The target is a UvrD-like helicase C-terminal domain-containing protein from Sutterella, and the sequence shown may be only one domain of it. The binder is a minibinder of 80 residues. Every structure here is computed, and each effect is called from a structure prediction model's own score for the interface, with no laboratory measurement behind it.

Target sequence: MEEEPYLREVFVGITRAKTRLRIHHGPGAFLPHAQLAGLAFVECSDETRLWPPAEVLQMSLGHDGLFLDYFISRQRLIEKLHSGQKLIPRDFELFCRTEGGGEASVARFSKKAREDIASILAGGYVMSEASVRVMVYWRKKDSDADTLILLPDLVFRRRE

Starting binder sequence: RILRITLKDRRGNEFIVEVPLDDLPEDTYIIYLRFRLPNGPDYYISFRIVNEDFVPESAVAYDGNKPIFPDSVRAEIDDD

The predicted pose of the binder on its target:
Amino acid sequence: MEEEPYLREVFVGITRAKTRLRIHHGPGAFLPHAQLAGLAFVECSDETRLWPPAEVLQMSLGHDGLFLDYFISRQRLIEKLHSGQKLIPRDFELFCRTEGGGEASVARFSKKAREDIASILAGGYVMSEASVRVMVYWRKKDSDADTLILLPDLVFRRRE
Amino acid sequence: RILRITLKDRRGNEFIVEVPLDDLPEDTYIIYLRFRLPNGPDYYISFRIVNEDFVPESAVAYDGNKPIFPDSVRAEIDDD
């Protein structure tokens, strides 16, 4: 029994907060990040059922999910990335593999995103995958230079 | 609102990239997309923002030092 209404509702709320989260579970389930502003869950009490928590959550971060200034020191690494490339999530940062076989940090989550992510982790999930969704040039206010940034997609899976 | 970019390569393949406008930083003047087609080159695509419209500026890939151009690149803004 797949119920698309919950996916639409979460998507709209995350878009307003410049973060997208896709939830795959039935109606009536409470989302693990209760701090989404502006969301109200209205339940039909005569037909409401408890559903199991979602096994997979997907989160698309916008610019406010990232520490944009961190990208400034990472340009040599980021210039080699492309959309769809897998990243390694570690300690609220995203790493890429380097040509020498090592790993290097290319993105750092903002304070706002860390709070949302921490709520998901506390809900019994692990961040299992990350990837580059899109890369854009951003010009920091009062700067003469453009900075290439990445916007990631994150996947959380239920811890067993 | 969603920015949808459609690239058609010269082999007739069509590729679509969608970016919610709210995901972009404020003061974005140029959107630069870099992505790799399956078994294909990396495309570098840029758009300049003019009066809230995205105007294609360039779209090119390289095979060594040879430029490869797509058949077309379009940018559209859809409401959601």
């Amino acid at each position: 029994m797949e119920e698309e209404p919950y996916l639409r509702e979460v998507f709209v709320g995350i878009t307003r907060a410049k973060t997208r989260l896709r939830i795959h579970h039935g109606p009536g389930a409470f989302l693990p990040h209760a701090q989404l502003a502006g969301l109200a869950f209205v339940e039909c009490s005569d037909e409401t059922r408890l559903w199991p928590p979602a096994e997979v959550l997907q989160m698309s971060l916008g610019h406010d999910g990232l520490f944009l200034d961190y990208f400034i020191s990472r340009q040599r690494l980021i210039e080699k990335l492309h959309s769809g490339q897998k990243l390694i999530p570690r300690d609220f940062e995203l790493f890429c593999r380097t040509e020498g076989g090592g790993e290097a940090s290319v993105a750092r989550f903002s304070k706002k995103a860390r709070e949302d992510i921490a709520s998901i982790l506390a809900g019994g999930y692990v961040m299992s995958e990350a990837s580059v969704r899109v890369m854009v040039y951003w010009r920091k206010k009062d700067s003469d230079a453009d900075t290439l940034i990445l916007l990631p997609d994150l996947v959380f899976r239920r811890r067993e | 609102r969603i920015l949808r970019i459609t690239l058609k390569d010269r082999r007739g393949n069509e590729f679509i990239v969608e970016v919610p406008l709210d995901d972009l930083p404020e003061d974005t003047y140029i959107i630069y997309l870099r992505f790799r087609l399956p078994n294909g080159p990396d495309y570098y695509i840029s758009f300049r923002i003019v009066n809230e419209d995205f105007v294609p500026e360039s779209a090119v890939a390289y095979d060594g030092n040879k430029p490869i151009f797509p058949d077309s690149v379009r940018a559209e803004i859809d409401d959601d």

In its predicted pose, the starting design meets the target mainly through the loop after its strand 2 and through strand 3. In the loop, binder Asp23 forms a salt bridge with target Arg133 and a backbone-to-backbone hydrogen bond with target His63, while binder Pro25 rests against target His63, Trp138 and Ile149. Along strand 3, binder Tyr29 lies on target Arg139, Ile31 on Val136, Tyr32 on Tyr137 and Leu148, and Leu33 on Val134. Near the strand's end, the backbone of binder Arg34 hydrogen-bonds with target Ser83, and Arg36 leans on His82. The rounds below change this binder, each starting from the best design so far, called the parent sequence.

## Round 1: Y29V + Y32L

Two tyrosines in strand 3 give way to smaller, aliphatic side chains. How does the pair of substitutions affect the prediction?

Result: Y29V + Y32L is predicted to boost binding, and both substitutions are carried forward. Binder Tyr29 packed on target Arg139; Val29 instead packs on Tyr137 and Asp146 and pairs backbone to backbone with Tyr137. Binder Tyr32 already touched Tyr137 and Leu148, and Leu32 keeps both, adds Met135 and gains a backbone pairing with it. The smaller side chains may let strand 3 lie closer to the target strand, though the round cannot say which substitution matters more.

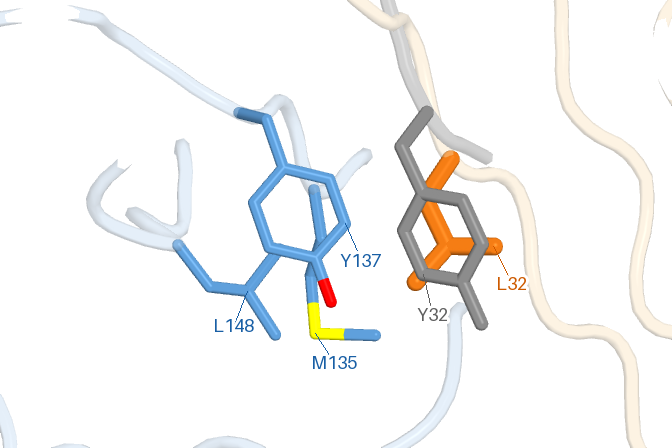
Close-up of Y32L, with the old side chain in gray, the new one in orange and target residues Met135, Tyr137 and Leu148 in blue. Here and below, any dashes link polar atoms that lie close in one sampled model; the text follows the consensus of the predictions, so the two can differ.

## Round 2: L24F + I30F + L33I + R36W

Position 24 is in the loop, 30 and 33 are in strand 3, and 36 is just beyond it. Three of the four substitutions bring in an aromatic ring. What follows?

Result: The combination is a far poorer predicted binder, so the parent sequence stands. In the parent, binder Ile30 pairs with target Tyr137 through its backbone and packs on it, Leu33 packs on Val134, Arg36 lies on His82, and Leu24 has only slight contact. The variant is not placed reliably, so its new contacts cannot be read. Added bulk, such as Phe30 facing Tyr137, is a plausible cause, but the four changes are not separated.

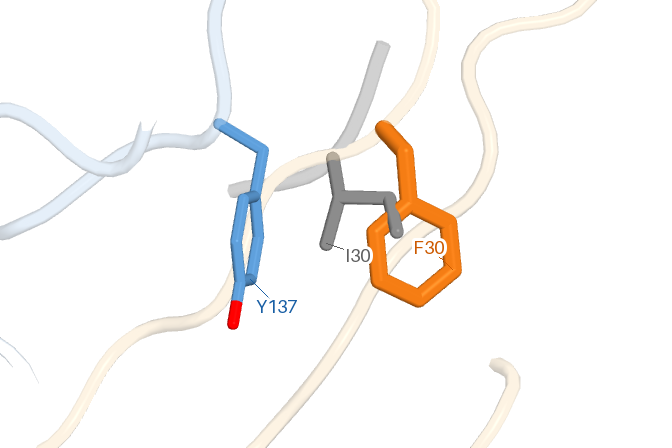
Close-up of I30F, with the variant laid onto the earlier design's pose and target residue Tyr137 drawn.

## Round 3: P25E + D27E

Both positions lie in the loop leading into strand 3. One substitution introduces a negative charge; the other keeps the charge and lengthens the side chain. Does the loop accept them?

Result: P25E + D27E is expected to reduce affinity by a large margin, and the parent sequence is kept. Before the change, binder Pro25 sits against target His63, Trp138 and Ile149, while Asp27 packs on Arg139 and pairs with its backbone. Afterwards the model gives no dependable placement. A charged Glu25 probably suits the largely nonpolar surface of Trp138 and Ile149 poorly, although D27E may share the blame.

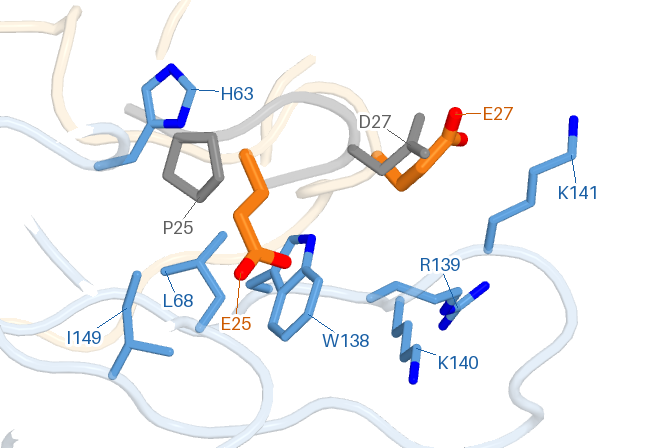
Close-up of P25E and D27E, with the variant laid onto the earlier design's pose and target residues including His63, Trp138, Arg139 and Ile149 drawn.

## Round 4: D23N + L24E + P25M + D27R

This round rewrites much of the same loop. Asp23 loses its charge, Leu24 gains one, Pro25 becomes a longer nonpolar residue, and Asp27 switches from negative to positive. What is the effect?

Result: The four together are predicted to bind much worse, and none is kept. The parent's Asp23 forms a salt bridge with target Arg133, pairs with the His63 backbone and packs on Gly62. Its Pro25 and Asp27 hold the contacts described in the previous round. With no trustworthy pose for the variant, the losses cannot be itemized. Asn23 has no charge to offer Arg133, which may contribute.

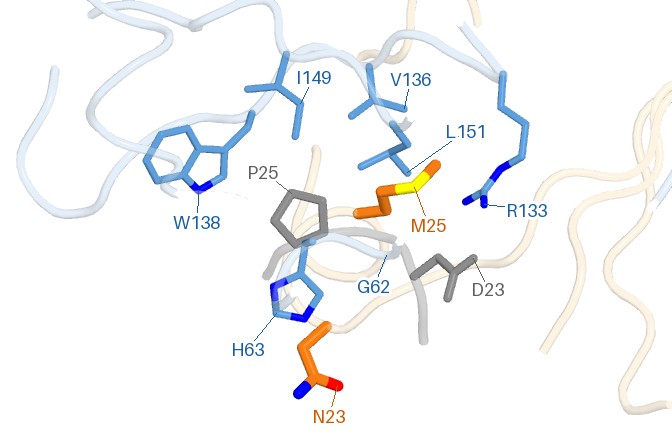
Close-up of P25M and D23N, with the variant laid onto the earlier design's pose and target residues including His63, Arg133, Trp138 and Ile149 drawn.

## Round 5: V29N

A single substitution at the start of strand 3 swaps a nonpolar side chain for a polar one of similar size. Does polarity matter here?

Result: V29N is a poorer predicted binder, and Val29 stays in the parent sequence. Binder Val29 packs on target Tyr137 and Asp146 and pairs with the Tyr137 backbone; Asn29 holds no lasting contact. Nearby, binder Asp27 lets go of Arg139 and Thr28 of Val136, while the backbone of Leu24 gains a hydrogen bond to His63. Because this substitution is tested alone, the drop belongs to it. Polar Asn is probably a weaker partner for the ring of Tyr137.

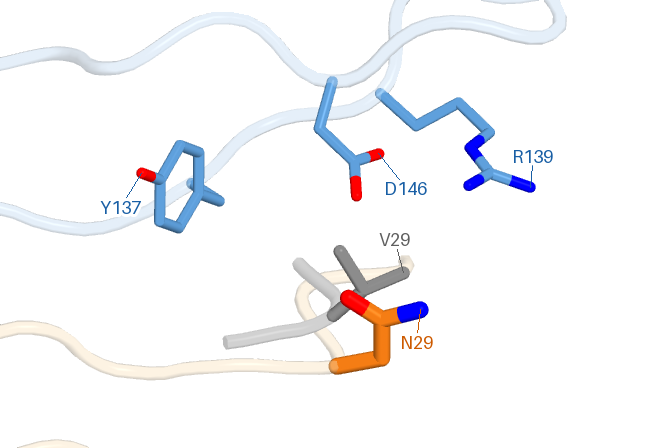
Close-up of V29N, with target residues Tyr137, Arg139 and Asp146 drawn.

## Round 6: D27G + I30A

Here two side chains are trimmed: Asp27 in the loop down to glycine, and Ile30 in strand 3 down to alanine. What does the cut cost or bring?

Result: D27G + I30A is predicted to bind better, and both substitutions join the parent sequence. Binder Gly27 no longer packs on target Arg139 but keeps the backbone pairing with it. Ala30 keeps both its backbone pairing with Tyr137 and its packing there. Elsewhere, Ile31 loses its packing on Val136 and Leu32 its packing on Leu148. The contacts listed become fewer, so they do not explain the gain, and the two substitutions cannot be told apart.

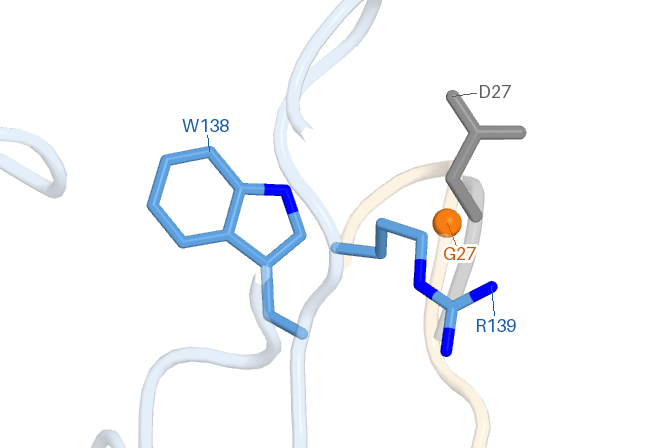
Close-up of D27G, with target residues Trp138 and Arg139 drawn.

## Round 7: R36L

Position 36 sits in the loop just after strand 3. What happens when its long, positively charged side chain becomes a nonpolar leucine?

Result: R36L is expected to enhance affinity, and it is carried forward. Binder Arg36 has only a slight touch on target Gly84 in the parent, and Leu36 has no lasting contact at all. The binder also settles somewhat differently on the target. As the only substitution made, R36L accounts for the gain, but its contacts do not show how.

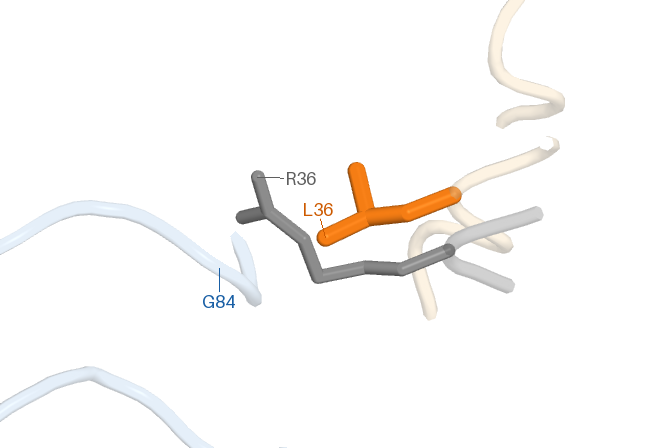
Close-up of R36L, with target residue Gly84 drawn.

## Round 8: D42F

Asp42 lies in a loop, away from the target. Could a large aromatic side chain there add useful contact?

Result: D42F is predicted to diminish binding, so Asp42 is retained. Phe42 does find a partner, packing on target His82 where Asp42 touched nothing steadily, but the pose shifts as well. A new aromatic contact is therefore not enough to ensure a better prediction, and the contacts do not reveal what offsets it.

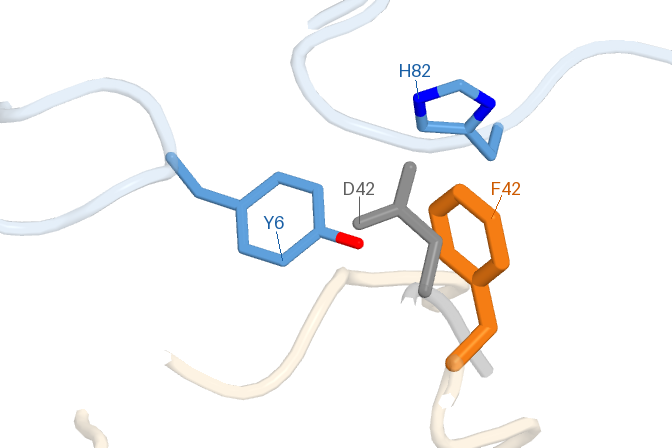
Close-up of D42F, with target residues Tyr6 and His82 drawn.

## Round 9: L21K + D22S + L33K + D71V

Two substitutions fall in the loop after strand 2, one in the middle of strand 3, and one in strand 7. Two of them add a positive charge. How does the set fare?

Result: This set is a much poorer predicted binder, and the parent sequence is unchanged. Only binder Leu33, packed on target Val134, has a firm contact beforehand; Asp22 merely brushes His63, and positions 21 and 71 touch nothing steadily. The model cannot settle the variant on the target, so the fault cannot be pinned on any one of the four.

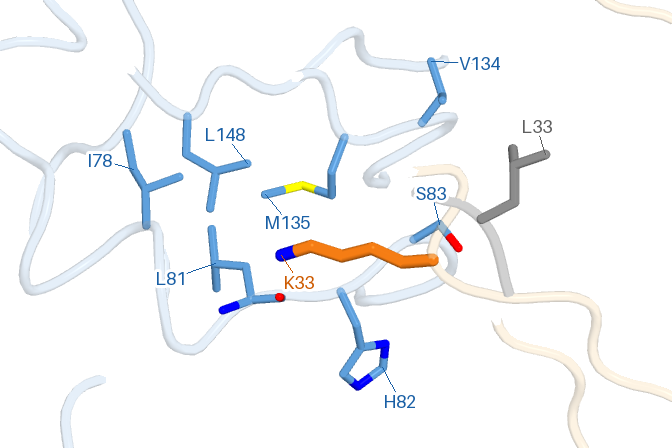
Close-up of L33K, with the variant laid onto the earlier design's pose and target residues including Ser83, Val134 and Met135 drawn.

## Round 10: I31V

Ile31 sits in strand 3. Valine is the same kind of side chain, slightly shorter. Does the difference register?

Result: I31V leaves predicted binding about the same, and the parent sequence keeps Ile31. Either residue makes only light contact with target Val134 and Met135. Around Ser83, some hydrogen bonds are exchanged: binder Leu32 gains one through its backbone, while Arg34 swaps a backbone bond for one made by its side chain. Two similar nonpolar side chains in a lightly used spot would be expected to behave alike.

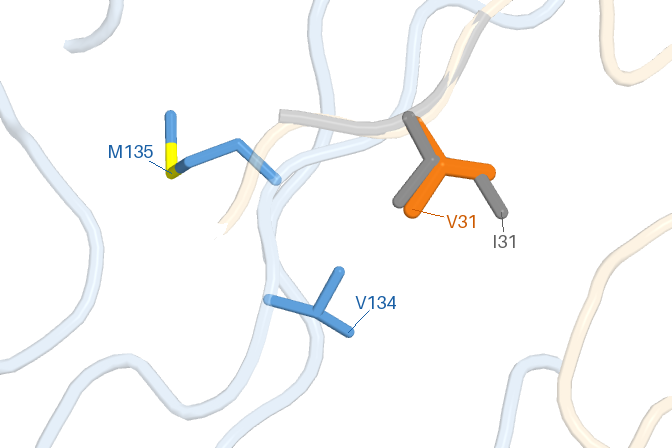
Close-up of I31V, with target residues Val134 and Met135 drawn.

## Round 11: L33K + V55S + G64D + D80N

L33K returns, now with three substitutions at positions that do not touch the target: 55 in strand 5, 64 in a loop and 80 at the chain's end. What does this company do?

Result: The combination is predicted to bind far worse, and nothing is carried forward. Yet binder Lys33 looks well placed. It still packs on target Val134, adds Ser83, and its side chain hydrogen-bonds to the backbone of Arg133. The other three remain without steady contact, and the pose shifts. The local contacts do not account for so large a drop.

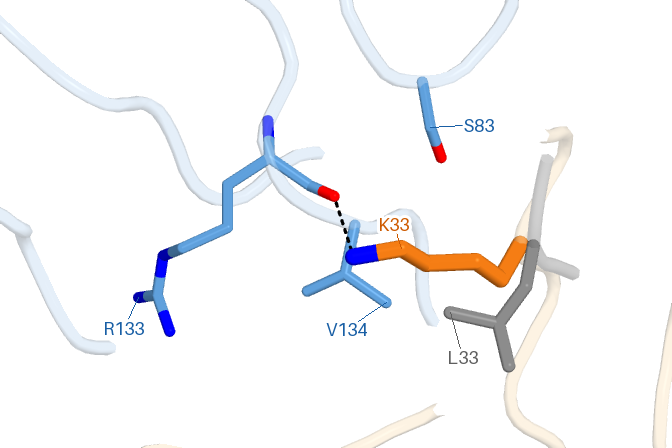
Close-up of L33K, with target residues Ser83, Arg133 and Val134 drawn.

## Round 12: D22S + V55R

Asp22 loses its charge in the loop after strand 2, while Val55 in strand 5 becomes a long, positive arginine. Is either change felt at the interface?

Result: D22S + V55R is expected to reduce affinity, and the parent sequence remains. Position 22 grazes target His63 both before and after, and position 55 has no steady contact in either case. The pose moves, and binder Leu32 even picks up packing on Leu148. The contacts offer no clear reason for the decline.

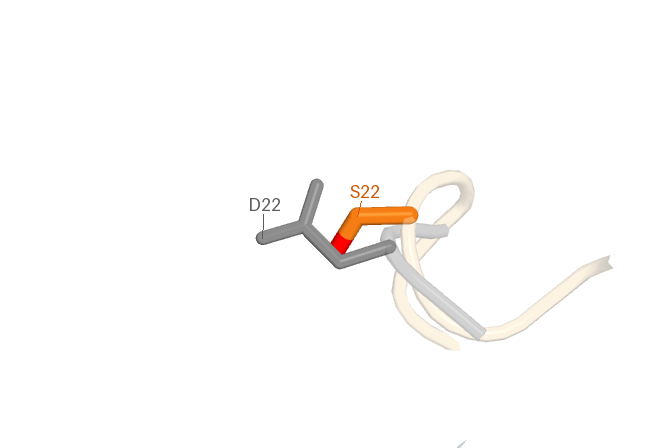
Close-up of D22S, with the old binder laid onto the new pose and no target residue close enough to be drawn.

## Round 13: P25G + E26V

Back in the loop before strand 3, proline becomes glycine and its neighbor changes from charged to nonpolar. Does the loop still do its work?

Result: P25G + E26V is a far poorer predicted binder, and both substitutions are dropped. In the parent, binder Pro25 packs on target His63, Leu68, Trp138 and Ile149, and the backbone of Glu26 hydrogen-bonds to Trp138. The variant's placement is too uncertain to read. Glycine has no side chain with which to cover those four residues, a likely part of the loss.

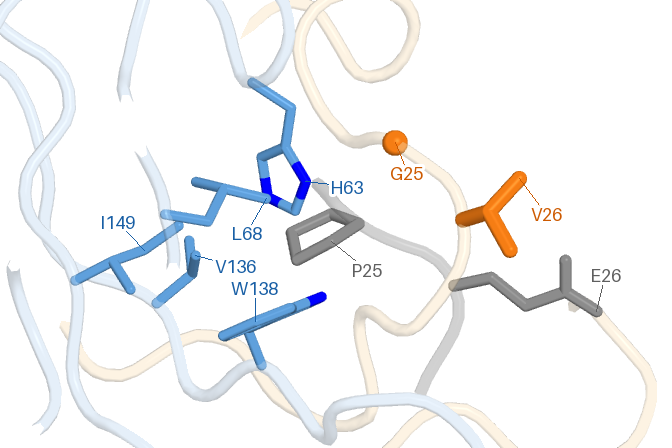
Close-up of P25G and E26V, with target residues including His63, Leu68, Trp138 and Ile149 drawn.

## Round 14: P25A + L32T

Pro25 becomes a small alanine, and Leu32 in strand 3 becomes a polar threonine. How much of the interface survives?

Result: P25A + L32T is predicted to diminish binding, and the parent sequence holds. Binder Ala25 still meets target His63 but loses Leu68, Trp138 and Ile149. Thr32 keeps its backbone pairing with Met135 and its packing on Tyr137, but no longer packs on Met135. The pose shifts, and Ile31 gains Val136. The smaller and more polar side chains probably cover less of the nonpolar surface, though their shares are unknown.

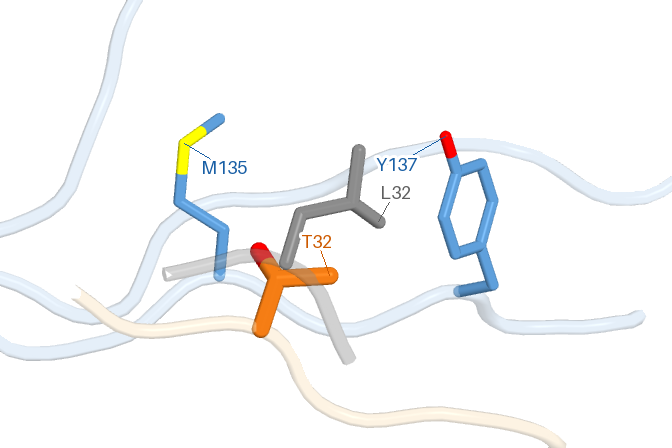
Close-up of L32T, with target residues Met135 and Tyr137 drawn.

## Round 15: P25V + V29M

Both substitutions here exchange one nonpolar residue for another, at position 25 in the loop and 29 in strand 3. Is nonpolar character sufficient?

Result: P25V + V29M is predicted to bind much worse, so Pro25 and Val29 both stay. The parent's Pro25 covers target His63, Leu68, Trp138 and Ile149, and its Val29 pairs with and packs on Tyr137. No reliable pose emerges for the variant. Loss of nonpolar character cannot be the reason, since neither substitution causes any, and the contacts do not supply another.

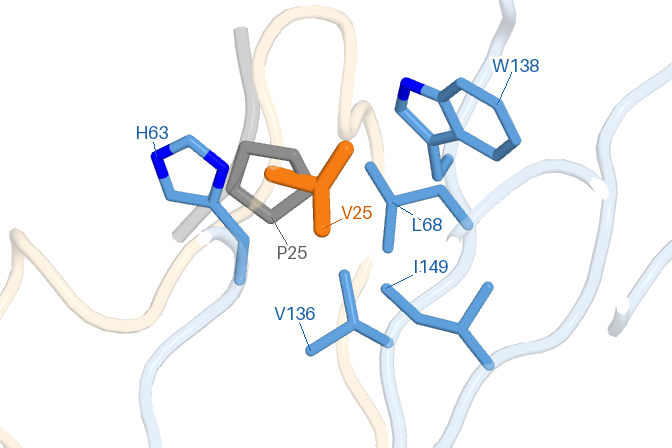
Close-up of P25V, with the variant laid onto the earlier design's pose and target residues including His63, Leu68, Trp138 and Ile149 drawn.

## Round 16: T6R + L33K + F35V + D78V

L33K appears once more, beside F35V in the same strand, T6R in strand 1 and D78V in strand 7. How does this grouping compare with the parent?

Result: The four together are a better predicted binder, and all are carried forward. Binder Lys33 keeps the packing on target Val134 that Leu33 had and adds a side-chain hydrogen bond to the backbone of Arg133. Positions 6, 35 and 78 have no steady contact before or after, and the pose shifts. The new bond may help, but Lys33 made the same one in round 11, which fared far worse, so it cannot take the credit alone.

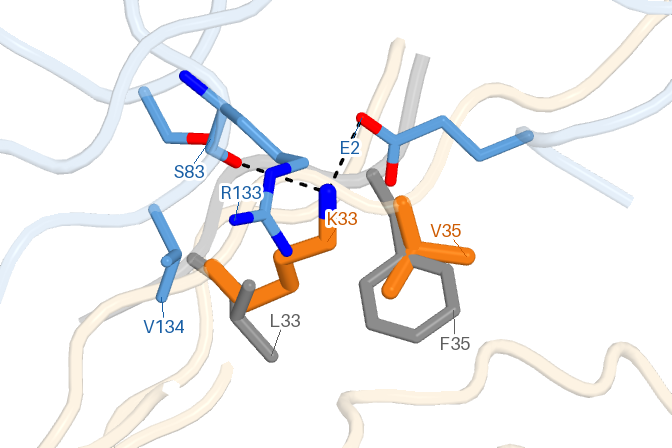
Close-up of L33K and F35V, with target residues Glu2, Ser83, Arg133 and Val134 drawn.

## Round 17: F15W + G27P + L32D + R34V

One substitution is in strand 2, one in the loop, and two in strand 3, where a nonpolar residue becomes charged and a charged one nonpolar. What does the model make of them?

Result: This combination is expected to reduce affinity greatly, and the parent sequence is kept. There, binder Leu32 pairs with target Met135 and packs on it and Tyr137, Gly27 pairs with the Arg139 backbone, and Arg34 hydrogen-bonds to Ser83 through its backbone while packing on Ser83 and Gly84. Phe15 has no steady contact. The variant finds no dependable pose. A charged Asp32 facing Met135 and Tyr137 is a plausible contributor, but it is not tested alone.

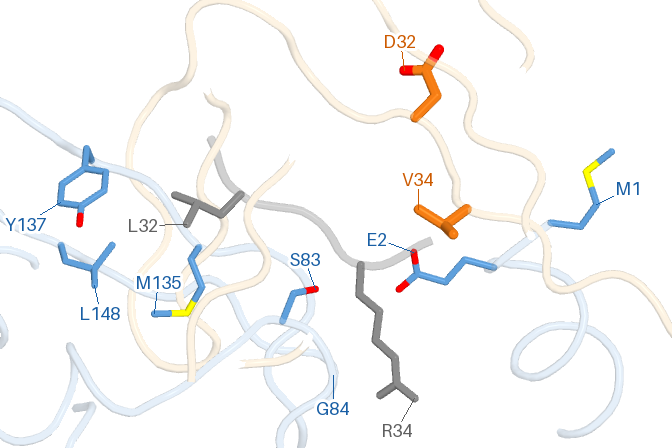
Close-up of L32D and R34V, with the variant laid onto the earlier design's pose and target residues including Ser83, Met135 and Tyr137 drawn.

## The best design

The best design is the one from round 16. It carries T6R, D27G, Y29V, I30A, Y32L, L33K, F35V, R36L and D78V, and is a far better predicted binder than the starting design.

Final binder sequence: RILRIRLKDRRGNEFIVEVPLDDLPEGTVAILKRVLLPNGPDYYISFRIVNEDFVPESAVAYDGNKPIFPDSVRAEIVDD

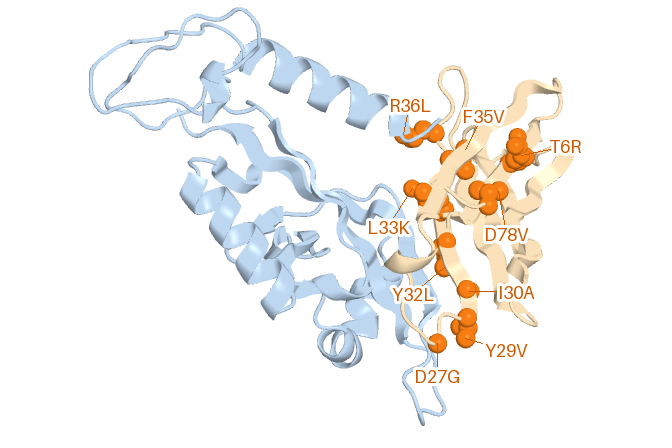
The whole final complex, with the target in pale blue, the binder in pale orange and the side chains that differ from the start as orange spheres.

## What this target wants from a binder

The predictions favor a strand laid along target residues 133 to 137, led in by a loop that reaches His63, Trp138 and Arg139. In that loop, Pro25 is the residue to keep: Glu, Met, Gly, Ala and Val all appear in losing combinations, so being nonpolar is not enough, though no replacement was tried alone. Asp23 is worth keeping for its salt bridge with Arg133, on the evidence of one mixed round. Position 27 accepts glycine, which still pairs with Arg139; Glu, Arg and Pro there occur only in losing sets.

In strand 3, the predictions favor small or medium nonpolar side chains facing Tyr137 and Met135: Val29, Ala30 and Leu32. Asn29 loses when tested alone. Phe30, Met29, Thr32 and Asp32 lose in company. Position 31 takes Ile or Val equally well. Lys33 can bond to the backbone of Arg133 while packing on Val134, but its record is mixed and seems to depend on the other substitutions.

Past the strand, Leu36 is favored over Arg36, while a bulky Phe42 is best avoided even though it touches His82. The broader lesson is to protect the central loop and strand, and not to judge a substitution by its contact count: some predicted gains come with fewer contacts, and some losses with more.